The target is a Nudix hydrolase domain-containing protein from Paenibacillus.

Target sequence: MKSNGRGTLSMIIKKRAQAILIENGRLLMVRHFDTTIGQHYWCLPGGGIEQGEMPEQAVVRELQEETGLTVRITDHLGEQYFAGVSHGYAATVTFAAVAVAGTLALGYDPEHADWDVKFLQEVAWRPIDGLLMDKLERYFFRKRKIILR

Starting binder: MVEEKAKKFYKLYKENFKDPNEFSKYLVENPEIAKEFVEVAKKYILKNKDKFSELSKEQKYILGFVLMVYMEYNFPFGEYDSLYDRFYKYFFK

Folding the sequences together gives this model.
Amino acid sequence: MKSNGRGTLSMIIKKRAQAILIENGRLLMVRHFDTTIGQHYWCLPGGGIEQGEMPEQAVVRELQEETGLTVRITDHLGEQYFAGVSHGYAATVTFAAVAVAGTLALGYDPEHADWDVKFLQEVAWRPIDGLLMDKLERYFFRKRKIILR
Amino acid sequence: MVEEKAKKFYKLYKENFKDPNEFSKYLVENPEIAKEFVEVAKKYILKNKDKFSELSKEQKYILGFVLMVYMEYNFPFGEYDSLYDRFYKYFFK
């Protein structure tokens, strides 16, 4: 049995890229299962930026892998610090994008490929209700405000 | 014991930070504190997530804080199905 790596520290700092696609009052989202707390959750499609990959490339790749859609980036919405301790993220870059090809289909989440449980469970255009609108506005679309503070 | 640690993080947040993004940035900049937070958050969430009606008002605020920061820390722009809607108001009020 290997001892815990206490006293030997190697932090891998990762960045994530994600996309906001809105069509007909609906937001493209993916549904995962968090085995740590036993709960399903919805989030924006996206994932870790690989070595040698630009954030824009990561978004296009992840959208194709997770949703089956080929997307074109239309705007850079900013970068936020998210302390993804479980994944070691230091920041997340968010883009606005539109679908230009493909048919929405549940894909594969390569970040979790090695786990025993299927985590990517659904992809859908979700209606943007008041709670989701408030969240989008707070993080990405507030008038005259930069998301980062 | 986990309750006391979760309460200490909540107090730290409430007294020093304006929103969860600022607290998340603090955790990124302080990995040793972030490690402790994640361990405390997991235990506190697992202990309390299924007994919402039994929690005191203070416990509900602490759970909302811990859940929100844990979710945003691990899954930017994340939203748990049934938990997020119930605890959202306690975190942002």

All structures and effects on binding described here came from computational prediction, not from laboratory measurement.

The first trial, F75Y/F77P, was a predicted improvement and became the baseline. In the binder's loop, F75 had made no lasting contact, whereas Y75 lay against target D34 and Y41 and hydrogen-bonded to D34, as its added hydroxyl allows. F77 had occupied a largely hydrophobic patch including target M29, L44 and L132. In a shifted pose, P77 instead met target Q80, T92 and F140, and its backbone bonded to Q18. Either mutation could have supplied the gain.

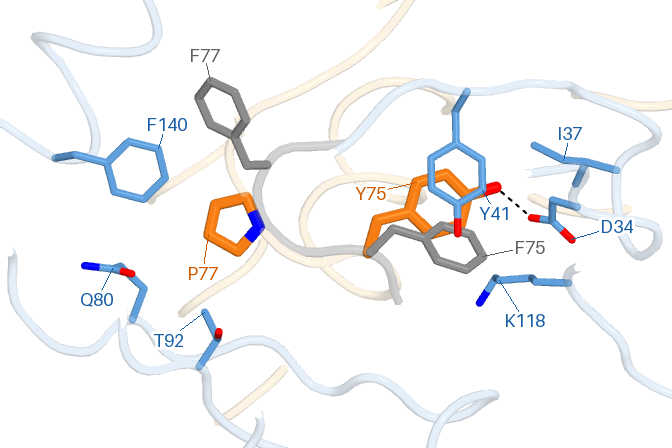
F75Y/F77P near target D34, Y41, Q80 and F140, with old side chains gray, new ones orange and target residues blue. Each close-up shows one of several predicted models, with close polar atoms joined by dashes; the description keeps to bonds found in a majority of the models.

Benchmarked against the baseline, Y80L/Y84M ranked lower for predicted binding. Binder L80 kept the loop's backbone bond to target W42 and reached M29, L44 and L132, while helix 5 lost a faint contact between position 84 and target K135. The pose moved and helix 3 left target T36 and I37, perhaps outweighing the new hydrophobic contacts.

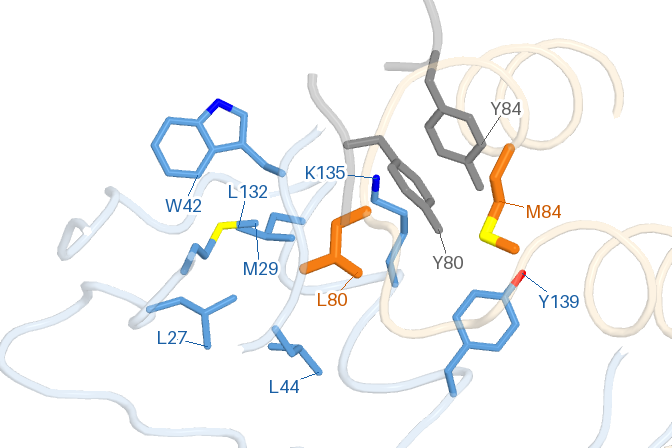
Y80L/Y84M with target M29, W42, L44 and K135.

Our calculations indicated that V28S/K42S/F92W favored complex formation, and it became the baseline. In the binder, position 28 still only grazed target A83, S42 in helix 3 loosened the lysine's contact with target T36, and position 92 stayed unengaged. Binder P76 gained target C43, but the contacts offered no clear explanation.

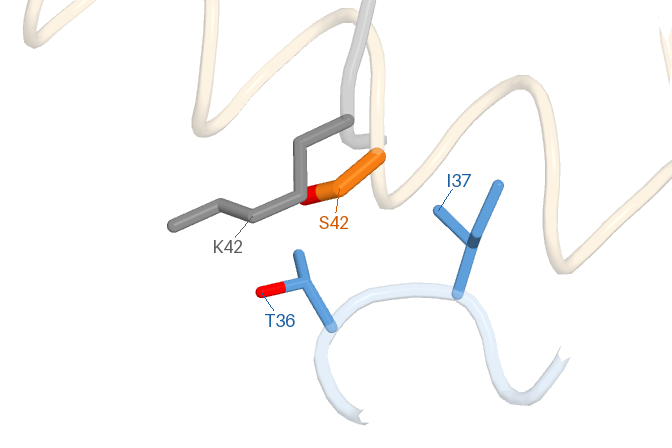
K42S beside target T36 and I37.

With Q59E/E79G, predicted affinity was about level, so the baseline stayed. Binder position 59 was off the interface before and after. Glycine at loop position 79 gave up a salt bridge and a backbone bond to target K135, suggesting that these were dispensable or offset by new contacts, such as binder Y88 with target L131 and D134.

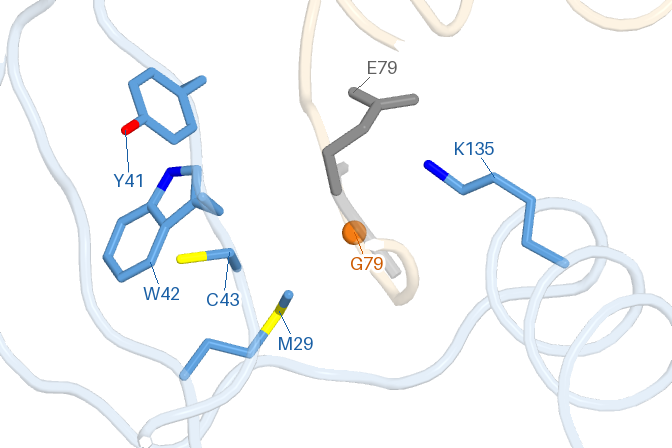
E79G near target W42, C43 and K135.

The P76Q/E79Q variant was expected to lose much affinity. Binder P76 had rested against target R16 and C43; Q76 instead made a backbone bond to Q18, while binder P77 lost its own. Binder Q79 traded target K135 for a backbone bond to W42 as the pose shifted. Since losing the charge at 79 had been tolerated, removing the rigid proline was the likelier cause.

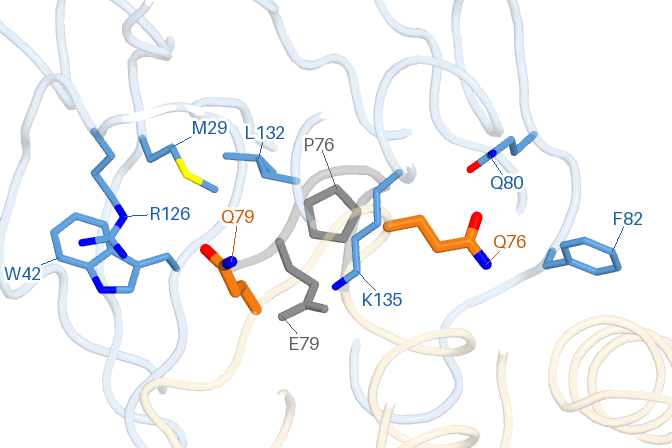
P76Q/E79Q near target W42 and K135, with the old binder laid onto the new pose.

The computed verdict on L46K/Y75F was much weaker binding. In the binder's helix 3, lysine lost leucine's hydrophobic contact with target I37. Binder F75, lacking the hydroxyl, left target D34 and Y41 for C43 and L44, and both loop prolines lost contacts in the altered pose.

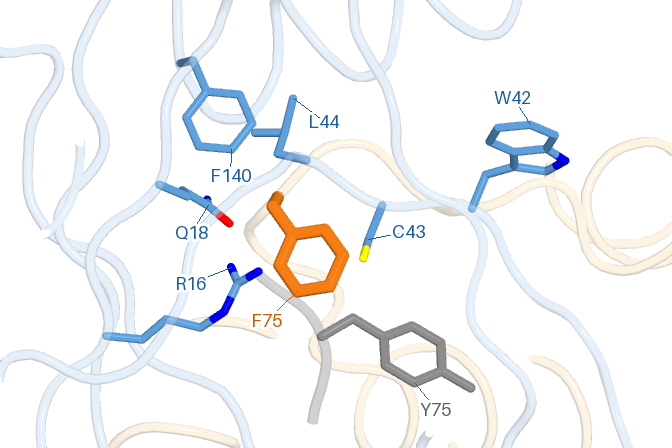
Y75F near target C43 and L44, with the old binder superposed on the new pose.

L46T/N74D/L83A was a predicted setback. Binder D74, in helix 4, gained a hydrogen bond to target S86 where asparagine had only brushed H87. However, the smaller T46 and A83 lost target I37 and Q39 respectively, and the binder adopted a different pose.

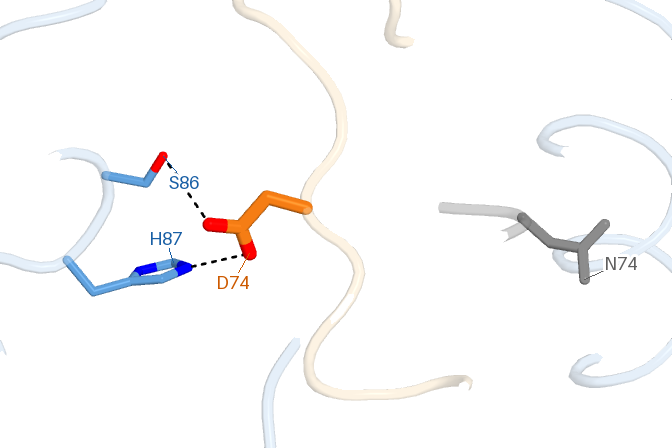
N74D by target S86 and H87, with the old binder laid onto the new pose.

Against the baseline, Y73Q/S82V ranked far lower for predicted binding. In the binder's helix 4, both tyrosine and glutamine at 73 only skimmed the target loop around V85, while V82 lost serine's slight contact with target H40 and Y41. The salt bridge from binder D85 to target K135 disappeared, but these small changes hardly explained so large a drop.

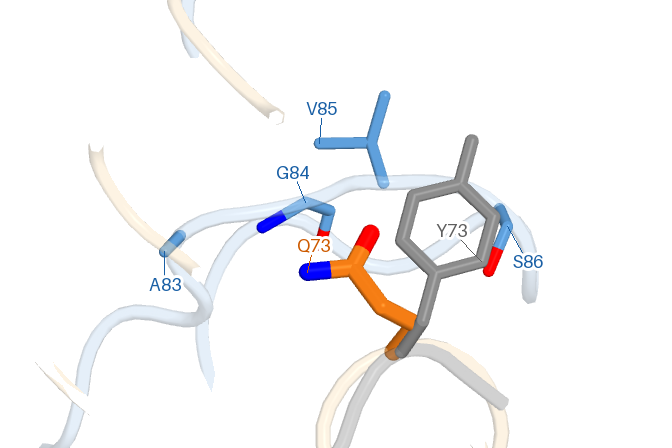
Y73Q alongside target A83, G84, V85 and S86.

Calculations indicated that Y75E/P76R strongly disfavored complex formation. Binder E75 lost the tyrosine's hold on target D34 and Y41, plausibly because a carboxylate repels aspartate and offers no ring. Binder R76 exchanged target R16 and C43 for a backbone bond to K135, and the shift pulled binder P77 from target Q18, Q80 and T92.

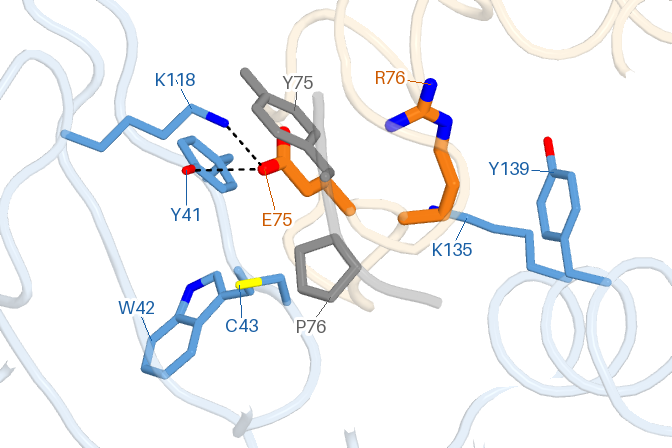
Y75E/P76R near target W42, C43 and K135, with the old binder superposed on the new pose.

With I45E/Y75H, predicted affinity fell sharply. The model could not place this binder reliably, so no new contacts could be read. The mutations put a charge where binder I45 had met hydrophobic target I37, and a shorter ring where binder Y75 had reached target D34.

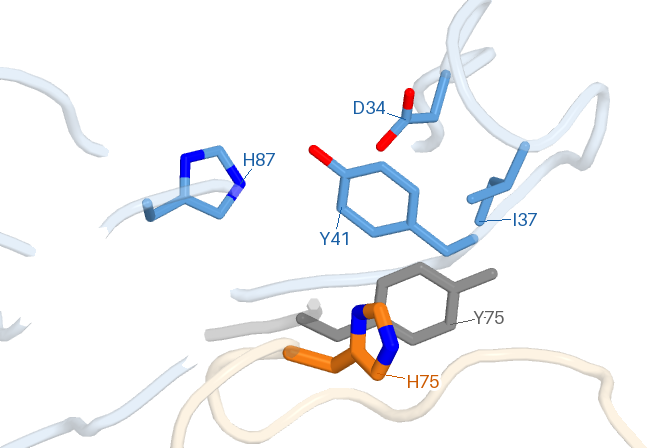
Y75H with target D34, I37 and Y41.

The K49R/E72N/L83I variant was expected to bind far more weakly. Binder R49, just after helix 3, turned a slight contact into a hydrogen bond with the backbone of target I37, and position 72 remained unengaged. Binder I83, branched nearer its backbone than leucine, scarcely reached target Q39. The pose shifted, again costing binder P77 its contacts with target Q18 and Q80.

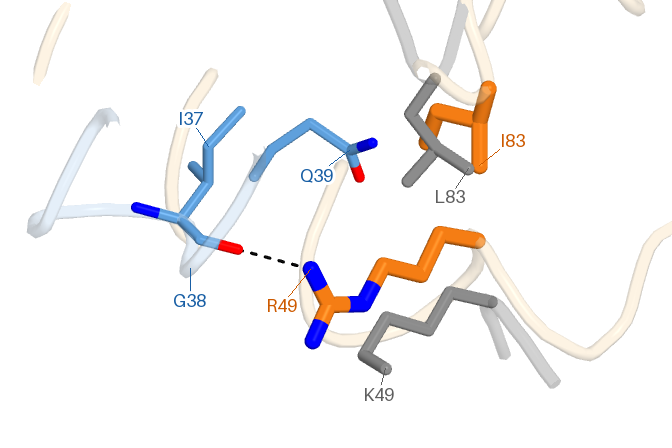
K49R/L83I near target I37, G38 and Q39.

For E79R/L83F/K89L, the computed verdict was much worse binding. Binder R79 met target Y41 and kept the backbone bond to K135, but replaced the salt bridge with a like charge, probably more costly than having no charge. In the binder's helix 5, F83 lost target Q39, while L89 settled more closely against target L131.

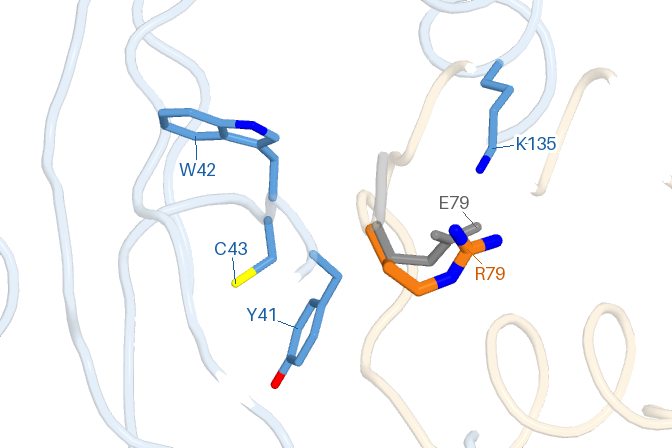
E79R beside target Y41 and K135.

P76A/Y80M was a large predicted setback. In this baseline, binder Y80 nestled among target M29, L131 and L132, with a hydrogen bond to D129 and a backbone bond to W42. In a shifted pose, M80 reached only target Q39, while binder A76 moved from target R16 and C43 to M29 and W42. Both substitutions probably loosened the loop.

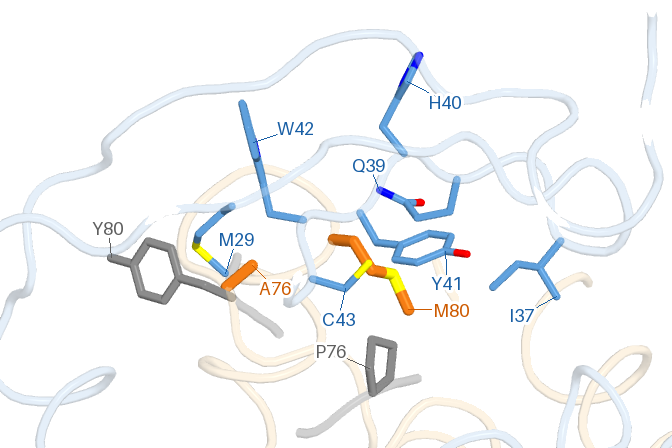
P76A/Y80M near target M29, Q39 and W42, with the old binder laid onto the new pose.

Compared with the baseline, Y80L/R86K ranked far lower for predicted binding. This time binder L80 held no lasting contact, and K86 in helix 5 lost arginine's hydrogen bond to target Q39. Each kept part of the old chemistry, but with less reach and less capacity for hydrogen bonding.

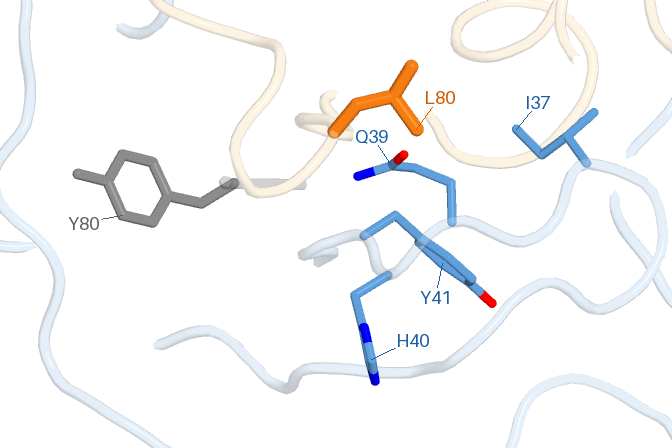
Y80L near target Q39 and Y41, with the old binder superposed on the new pose.

Our calculations indicated that Y70E/G78R strongly disfavored the complex, and no trustworthy placement emerged. Binder Y70, in helix 4, had bonded to target D34 and leaned on I37, so glutamate risked repulsion. Binder G78 had lain near target W42, C43 and L44, where arginine may not have fitted.

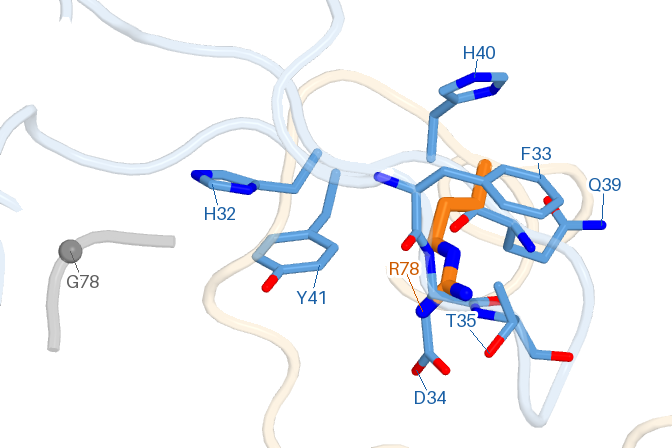
G78R near target D34, H40 and Y41, with the variant laid onto the earlier pose.

With L46N/M71V, predicted affinity improved, giving a new baseline. Unlike lysine and threonine, asparagine at binder position 46 preserved the contact with target I37, and it added a hydrogen bond to the backbone of T36. Binder K49 also gained a bond to the backbone of target I37. Position 71 of the binder touched nothing consistently before or after, making N46 the likelier contributor, though it was not tested alone.

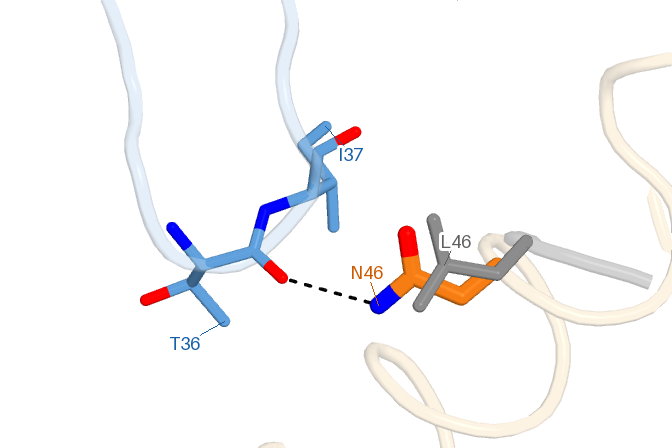
L46N against target T36 and I37.

The E15K/L67I variant was expected to keep about the same affinity, and the baseline stood. These positions, in binder helices 1 and 4, made no sustained contact with the target in either form.

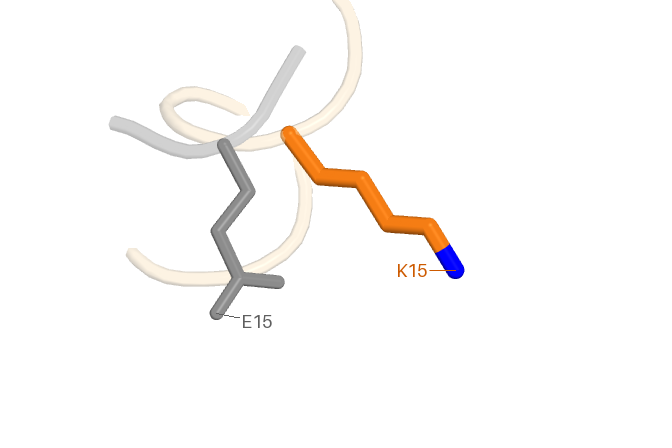
E15K, with no target residue close enough to be drawn.

The computed verdict on P77I/Y80F was much weaker binding. Binder I77 kept target F140 and gained L44 and L136, but lost Q18, Q80, F82 and T92. Binder F80, without a hydroxyl for target D129, moved to I37, Q39 and Y41. The shifted loop resembled the starting arrangement, suggesting that proline and tyrosine together had held the newer one.

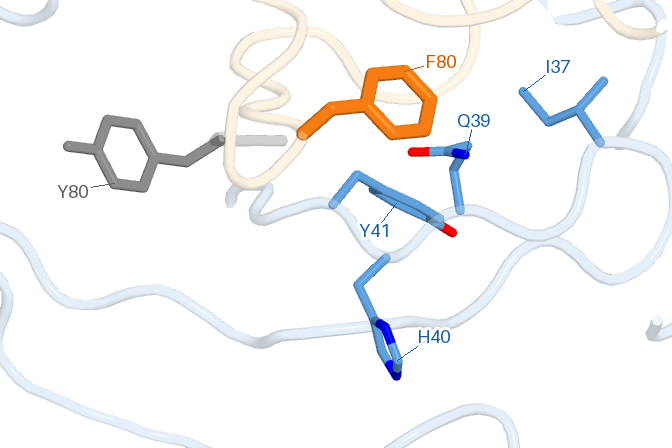
Y80F near target I37, Q39 and Y41, with the old binder laid onto the new pose.

The best design carried F75Y/F77P, V28S/K42S/F92W and L46N/M71V. It ranked far above the start for predicted binding, with a confidently modelled interface.

Final binder: MVEEKAKKFYKLYKENFKDPNEFSKYLSENPEIAKEFVEVASKYINKNKDKFSELSKEQKYILGFVLMVYVEYNYPPGEYDSLYDRFYKYFWK

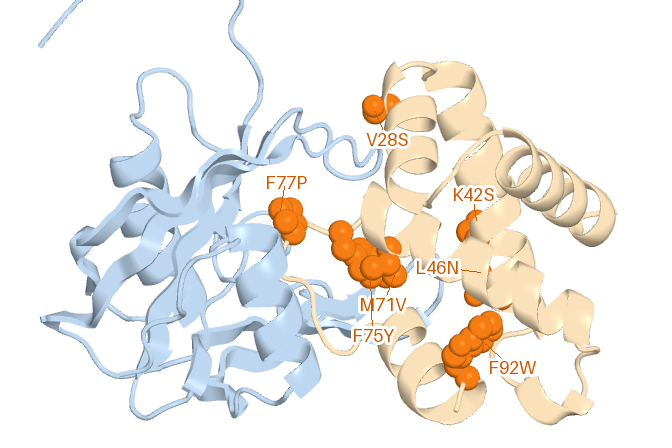
The final complex, with the target pale blue, the binder pale orange and side chains that differ from the start as orange spheres.

The predictions favored an interface centered on binder loop 75–80: tyrosine at 75 for target D34 and Y41, prolines at 76 and 77 against target R16, Q18, F82 and F140, and tyrosine at 80 for target M29, D129 and L132. Around that loop, they favored binder Y70 bonding to target D34, an aromatic ring at 73 beside target A83–V85, hydrophobic I45 and hydrogen-bonding N46 at target T36 and I37, and binder L83 and R86 at target Q39.

They argued against acidic residues facing target D34, a positive charge at binder 79 beside target K135, bulk at binder 78, and replacing the loop's prolines or tyrosines, even conservatively. Because the mutations always came in groups, these preferences for individual positions remained inferences.